Biochemist: The target is a methyltransferase domain-containing protein from Calditrichota, possibly just one domain of it: MHTLKYDLILTEIPIAGRLFKVWRVRNLDELVDQVSEEQFDKDERLPYWAELWPSAQALAAFLLEHAAYLAGRSVLELGCGLGLTTMAAALCAPGRFVATDYEPDALAHCRRNFECNGLTPPEWHELDWRAPQLDETFDVLLASDVVYEQRFFEPLIRVFTRFLKPDGRILLAEPNRGVARGFFGKLAMAGFTFERRDFPVMQDGRTITVSIYDIQLSKKE

The starting design is a 64-residue minibinder: MEGKLFRILLYFVQYGYNEDSTKEEIKEAIKEIKKVIKKLEKMKKSKRAKFIKKQLERLIEDMQ

Folding the sequences together gives this model.
């Protein structure tokens, strides 16, 4: 098995009055260049997981300020990436907490970030939304910055349907990029309704508006 | 090499277009994306470079 090799830098990210230590890839270009053509040909995956996305910051802050959404509840995170939202969720006193990503390297990095913050980790699970191997339902699903490739929209919605308890909620953070418009149309057609709140995030010298979507199955008669 | 192209793709996915973008911002973003596509066409192509080009073309389609 090929092990990717890259330089890491430790950054500190303030979220809702807490400081999180996050190991990040110093040079993303080098990480991408190490993915072989043969590996890319198998699934056309680029290491999106290695980026710190503004939606992860927004959702992390939201969870810390609204811990009652998670306290004592079963929680599944979809696409944990570097683990910023994951660590915030862990501080909200969830019950059963499972964090997932497609990329085993993402899970390894998320575990590393938990260790350097001294936090109690969730259960880790590799999950391909197109072929999920998890037989459980949850009170709350968490997703940040998961709406960036159209090929995953329908699989993600099937994952929502499969893993969400009937009265459960999905908390999804999205900066309302143009590509995401089609996702929300498909979500509504699949029987979900949602309300949104806007959340400002500073990243790279810019203020980005991120929406937190509170999504439930429609209670149609 | 392809890492730089991926970073450029991430930039446009992140900042190139959202529901608050003005018509002028969208036009400028399309112009910049087209410059990157032209550079991709001149490069010795890998499957990753072709994938990145395809994603950039889809962004332009979504913006129009």
């Amino acid at each position: 098995m090929h092990t990717l090799k890259y330089d890491l830098i430790l950054t500190e990210i303030p979220i809702a009055g807490r400081l999180f230590k996050v190991w990040r890839v110093r040079n993303l270009d080098e990480l991408v260049d190490q993915v072989s053509e043969e590996q890319f040909d198998k699934d056309e995956r680029l290491p999106y997981w290695a980026e710190l996305w503004p939606s992860a910051q927004a959702l992390a802050a939201f969870l810390l300020e609204h811990a009652a959404y998670l306290a004592g509840r079963s929680v599944l995170e979809l696409g944990c990436g570097l683990g910023l939202t994951t660590m915030a969720a862990a501080l909200c006193a969830p019950g059963r907490f499972v964090a997932t990503d497609y990329e085993p390297d993402a899970l390894a990095h998320c575990r590393r970030n938990f260790e350097c913050n001294g936090l109690t980790p969730p259960e880790w699970h590799e999950l391909d939304w197109r072929a999920p191997q998890l037989d459980e339902t949850f009170d709350v699903l968490l997703a940040s910055d998961v709406v960036y490739e159209q090929r995953f929209f329908e699989p993600l919605i099937r994952v929502f349907t499969r893993f969400l308890k009937p009265d459960g909620r999905i908390l999804l953070a999205e900066p309302n990029r143009g590509v995401a418009r089609g996702f929300f149309g498909k979500l509504a057609m699949a029987g979900f309704t949602f309300e949104r709140r806007d959340f400002p995030v500073m990243q790279d010298g810019r203020t980005i508006t991120v929406s937190i979507y509170d999504i439930q199955l429609s209670k149609k008669e | 090499m392809e890492g730089k192209l991926f970073r450029i793709l991430l930039y446009f996915v992140q900042y190139g277009y959202n529901e608050d973008s003005t018509k002028e911002e969208i036009k400028e973003a399309i112009k910049e994306i087209k410059k990157v596509i032209k550079k991709l066409e001149k490069m010795k192509k890998s499957k990753r470079a072709k994938f990145i080009k395809k994603q950039l073309e889809r962004l332009i389609e979504d913006m129009q």

How does it sit?

Structural biologist: It has no reliable placement on the target. All structures and outcomes here come from computation, not measurement.

Biochemist: Take the binder changes G3F, Q14V, Y15Q and S46N together. Frankly, are they bad news for predicted binding?

Structural biologist: No, it's neutral news, and the start remains the current lead. Loop positions 3 and 46 gain bulk, while the first helix trades polarity at 14 and loses a ring at 15. The placement stays uncertain.

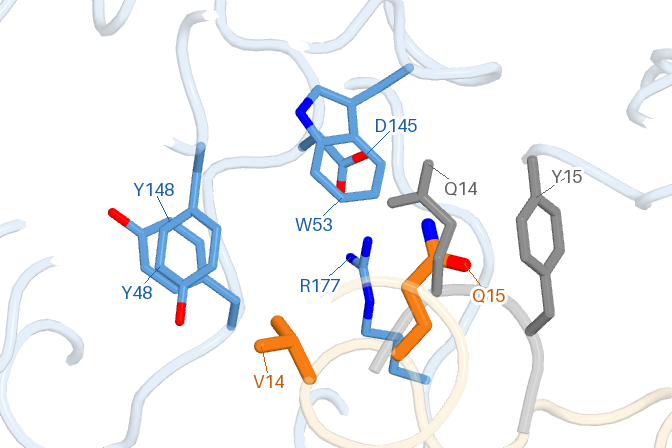
Y15Q and Q14V near target Tyr48, Trp53 and Arg177, with the old binder overlaid on the new pose, old side chains gray, new ones orange and target residues blue. In every panel, a dashed line is a polar contact in that particular model; the text follows the consensus of the predictions, so the two can differ.

Biochemist: Does the F6E, R7E, V13T, D62I variant represent a predicted improvement?

Structural biologist: No, a regression. The first helix turns more acidic and less hydrophobic, and the third loses a charge at 62. With no dependable contacts, I can't single out a culprit.

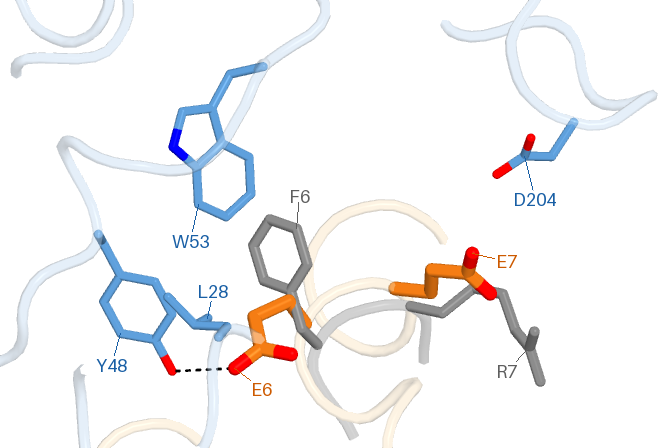
F6E and R7E near target Leu28, Tyr48 and Trp53, with the old binder overlaid on the new pose.

Biochemist: Do L9A, Y11L, K47R and D62E confer better modelled recognition?

Structural biologist: No, it worsens. The third-helix swaps at 47 and 62 preserve charge, while 9 and 11 in the first helix shrink. Lost hydrophobic surface might matter, but no settled pose supports that.

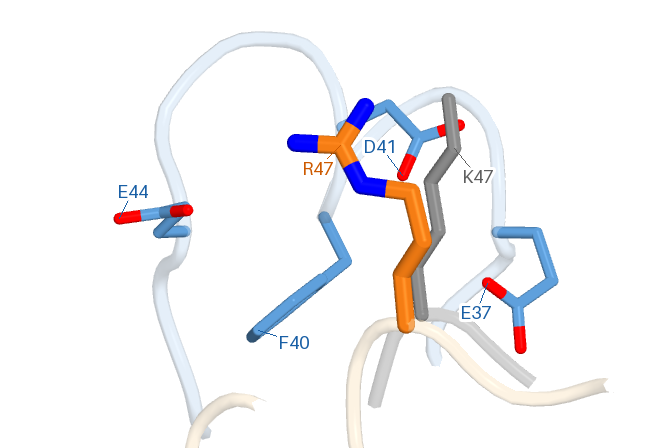
K47R near target Glu37, Phe40 and Asp41.

Biochemist: Is Y15F bad news for predicted binding?

Structural biologist: No, it's neutral. Dropping the hydroxyl does come with a defined pose, where this first-helix ring rests against the target's Arg206 and Ile208. Their hydrocarbon portions suit a ring, but the current lead stands.

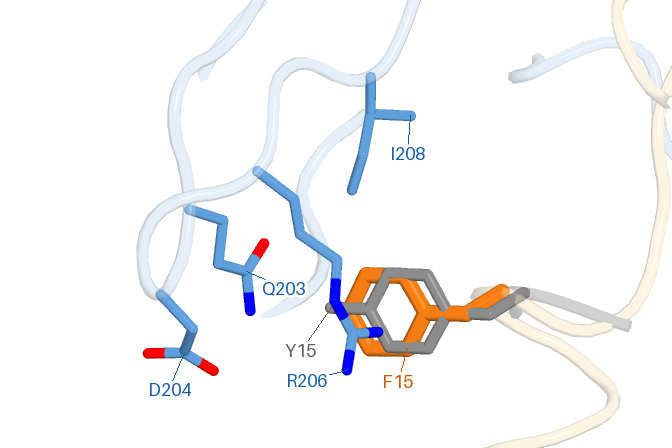
Y15F near target Arg206 and Ile208.

Biochemist: Is Y17L an improvement in the model?

Structural biologist: No, neither better nor worse. The loop after the first helix exchanges an aromatic side chain for an aliphatic one, and the binder still lacks a clear site.

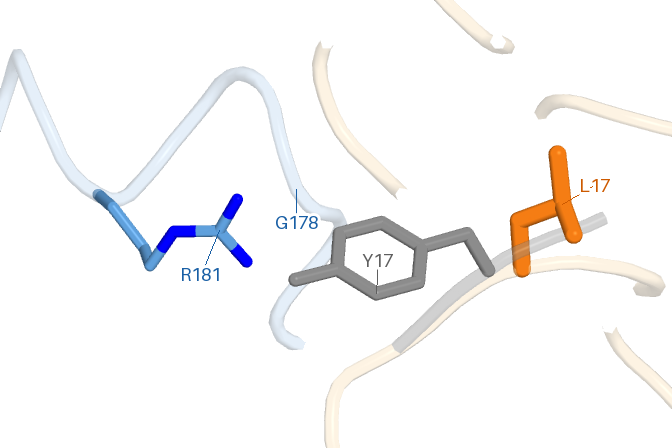
Y17L near target Gly178 and Arg181.

Biochemist: Do F6L and I52R improve predicted recognition?

Structural biologist: No, it declines. The first helix loses a ring and the third gains a charge in place of a hydrophobic residue. Either could hurt packing, but the pose is unresolved.

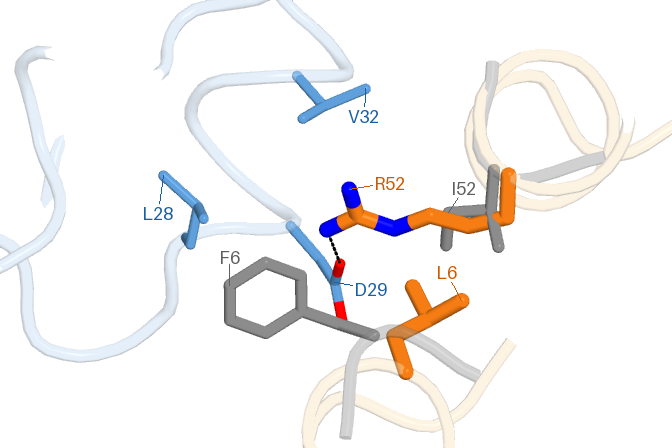
F6L and I52R near target Leu28, Asp29 and Val32, with the old binder overlaid on the new pose.

Biochemist: Does D62W spell trouble for computed binding?

Structural biologist: No, it's about level. A large aromatic replaces an acid near the end of the third helix, without finding a dependable partner.

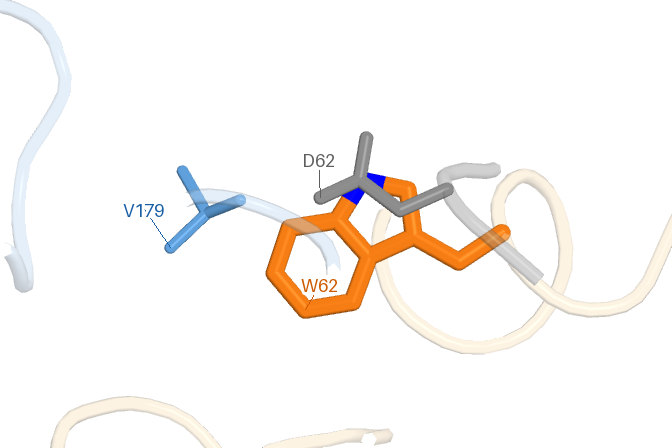
D62W near target Val179.

Biochemist: Does the E19Y, K47H variant represent a predicted improvement?

Structural biologist: No, neither a gain nor a loss. Rings replace a loop acid and a third-helix lysine, and the docking remains ambiguous.

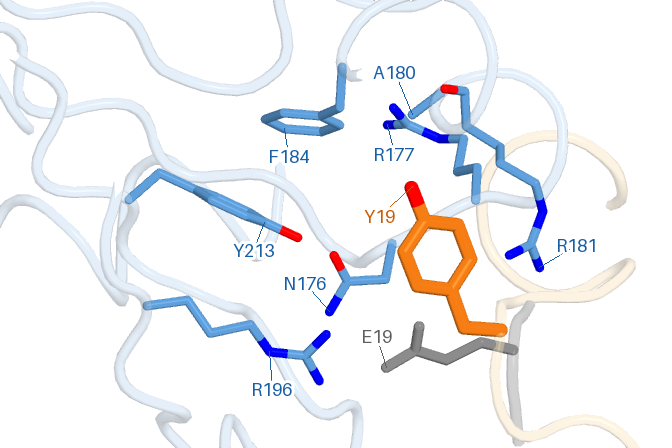
E19Y near target Asn176, Arg181, Phe184 and Arg196.

Biochemist: Does N18D confer better modelled recognition?

Structural biologist: No, it's essentially unaffected. The loop gains a negative charge with little change of shape, and no firm pose emerges.

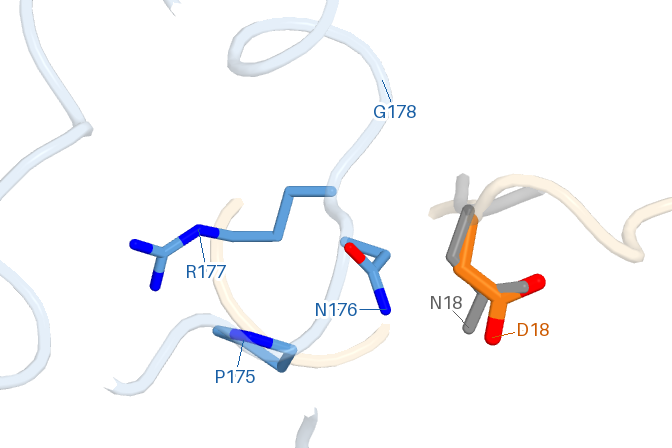
N18D near target Asn176, Arg177 and Gly178.

Biochemist: Is Y11E bad news for predicted binding?

Structural biologist: No, it's neutral again. The first helix swaps a ring for an acid, with no trustworthy contacts either way.

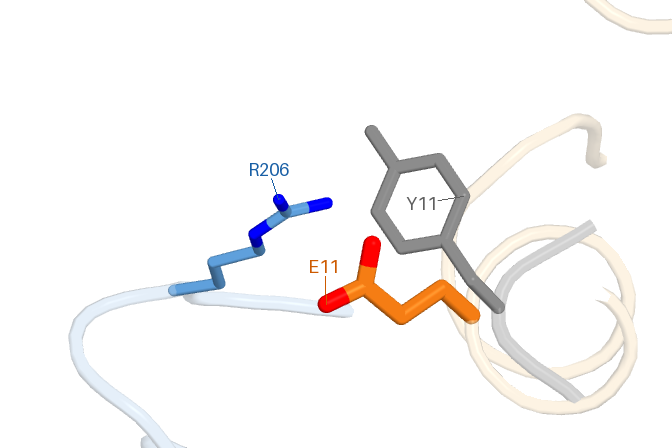
Y11E near target Arg206.

Biochemist: Are K4A, Q14D, F51S and I52V an improvement in the model?

Structural biologist: No, a step back. The opening loop loses a positive charge, the first helix gains an acid, and two hydrophobic residues in the third shrink. That could cost packing, though no contacts confirm it.

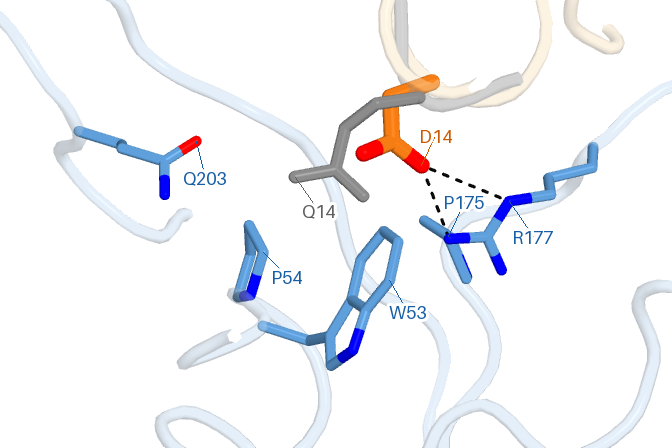
Q14D near target Trp53, Pro54 and Arg177.

Biochemist: Do E2G and I52E improve predicted recognition?

Structural biologist: No, it worsens, still without a settled pose. The opening loop becomes more flexible and third-helix position 52 becomes acidic. Every round replacing Ile52 has fared worse, hinting that it supports the fold, but it never changes alone.

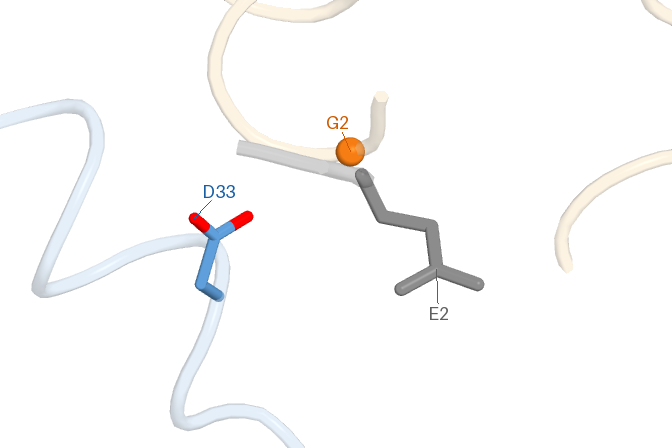
E2G near target Asp33.

Biochemist: Is R48L bad news for predicted binding?

Structural biologist: No, good news: it rises, and this becomes the current lead. The binder now has a defined pose, with third-helix Leu48 against the target's Phe40 and Leu46. That hydrophobic patch plausibly suits leucine better than a charged side chain.

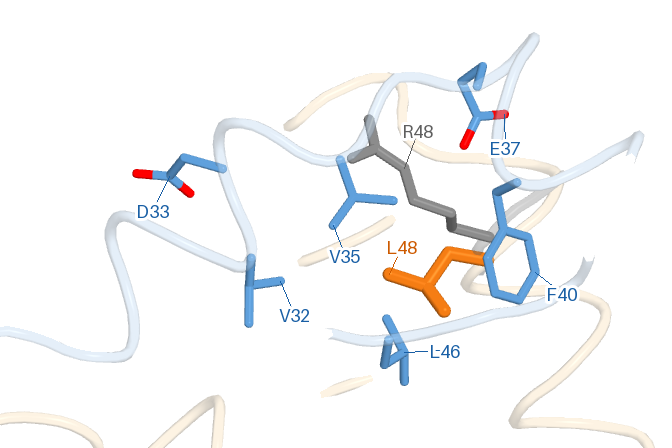
R48L near target Val32, Phe40 and Leu46.

Biochemist: Does adding R7E and reverting with L48R represent a predicted improvement?

Structural biologist: Yes, a large one, giving a new current lead in a shifted pose. Binder Arg48 leaves that patch, forms a salt bridge with the target's Asp33 and hydrogen-bonds to the Asp29 backbone. Binder Phe6 settles against target Asp29, Leu46 and Tyr48, while the binder's first two residues let go of target Arg24 and Arg26.

In the first helix, Arg7 had paired with target Glu51 but sat near the like-charged Arg24. Glu7 has its own like-charged neighbour, target Asp29, so its contacts don't explain the gain. Yet this design differs from the start only by R7E, which suggests that the change favors the new pose, where arginine fits at 48. It also suggests that round two suffered from the accompanying changes.

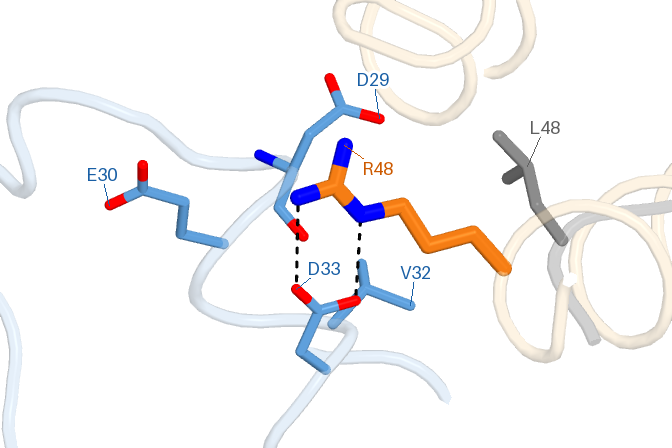
L48R near target Asp29 and Asp33, with the old binder overlaid on the new pose.

Biochemist: Do K4N, V13I, A49L and Q55A confer better modelled recognition?

Structural biologist: Yes, it improves, and all four enter the current lead. In the opening loop, Lys4 only grazed target Asp29, whereas Asn4 hydrogen-bonds to it through the backbone. In the first helix, Ile13 loses valine's backbone bond to target Arg177 but reaches Tyr48 as well as Trp53, rings that suit a larger hydrophobic group.

In the third helix, position 49 has no lasting target contact before or after. Ala55 gives up glutamine's bond to the target's Glu44 backbone and only brushes Leu46 and Tyr48. Elsewhere, binder Phe51 gains target Val32 and Lys47 leaves target Asp33, while Phe6 stops packing on target Asp29 and Glu7 moves away from it. Better packing and less repulsion may both help, but no single change earns the credit.

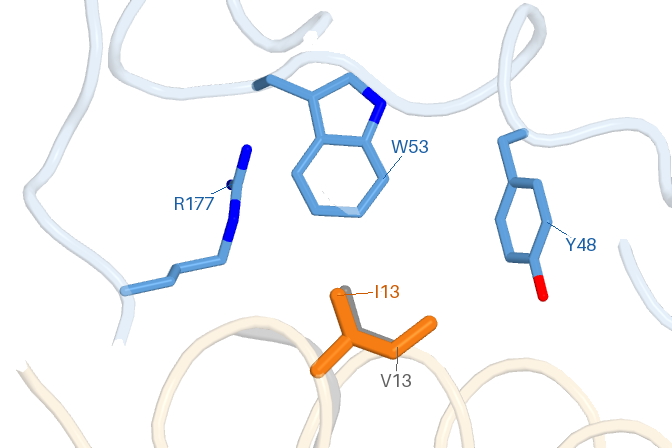
V13I near target Tyr48, Trp53 and Arg177.

Biochemist: Is D20S bad news for predicted binding?

Structural biologist: No, it's neutral, so Asp20 stays. Either loop residue merely skims target Arg181, so the charge probably contributes little. Binder Arg48 loses a salt bridge to target Asp29 at no evident cost.

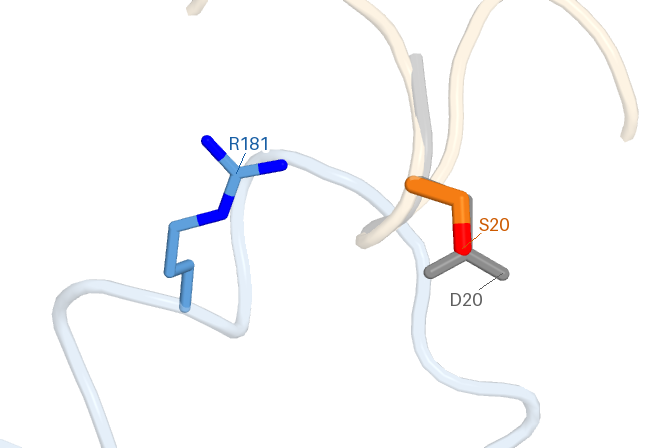
D20S near target Arg181.

Biochemist: Does the E19M, K47Q variant represent a predicted improvement?

Structural biologist: No, a regression. Loop residue Met19 keeps the backbone bonds to target Asn176 and Arg181 and adds packing on Ala180 and Phe184, but loses glutamate's salt bridge to Arg196. Third-helix Gln47 keeps lysine's bonds to the target's Asp33 and Val35 backbones, but offers no positive charge beside Glu37. Binder Phe6, Asn18 and Ser21 gain contacts, while Tyr17 stops packing on target Val179. Lost charge pairing may outweigh the additions in this pose, although replacing both residues was neutral in the unsettled starting design.

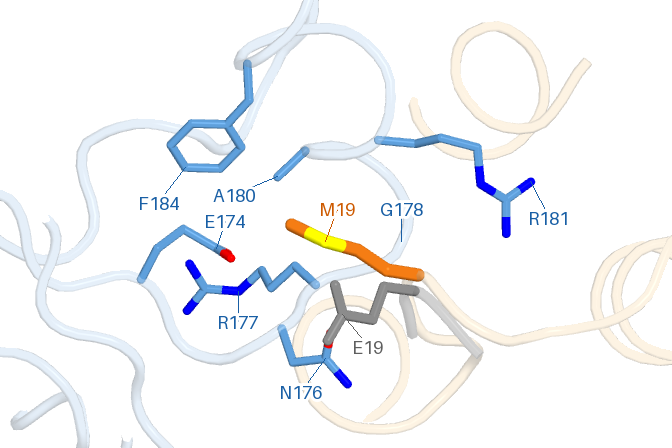
E19M near target Asn176, Ala180, Arg181 and Phe184.

Biochemist: Which design is best overall?

Structural biologist: The one from round fifteen, carrying K4N, R7E, V13I, A49L and Q55A. It has a confidently modelled interface and is predicted to bind far better than the start: MEGNLFEILLYFIQYGYNEDSTKEEIKEAIKEIKKVIKKLEKMKKSKRLKFIKKALERLIEDMQ

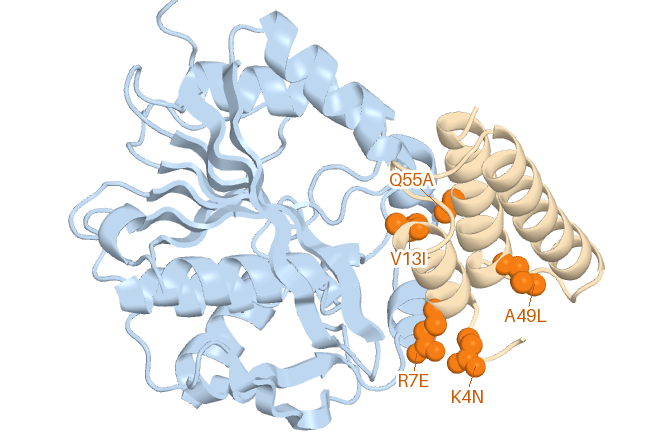
The whole final complex, with the target pale blue, the binder pale orange and side chains that differ from the start as orange spheres.

Biochemist: What does this target want from a binder?

Structural biologist: The predictions favor a hydrophobic centre with matched charges around it. Binder Phe6, Leu9, Leu10 and Ile13 gather around target Tyr48, with Leu10, Ile13 and Gln14 covering Trp53. Binder Phe51 lies against target Val32, Phe40 and Leu46, and Tyr15 puts a ring on target Arg206 and Ile208.

The third helix supplies positive side chains: Lys47 beside target Glu37, Arg48 for Asp29 and Asp33, Lys50 for Glu37 and Asp41, Lys54 for Glu44, and Arg58 for Glu44 and Glu149. Binder Glu19 supplies an acid for target Arg196. Backbone hydrogen bonds tie binder positions 4 to 6 to target Asp29, the loop at 17 and 19 to target Gly178 and Asn176, and Asp62 to target Gln150.

The predictions also favor glutamate over arginine at binder position 7. They argue against neutralizing 19 and 47 together in this pose and, more tentatively because those changes came in groups, against shrinking Phe6, Leu9 or Phe51, or replacing Ile52.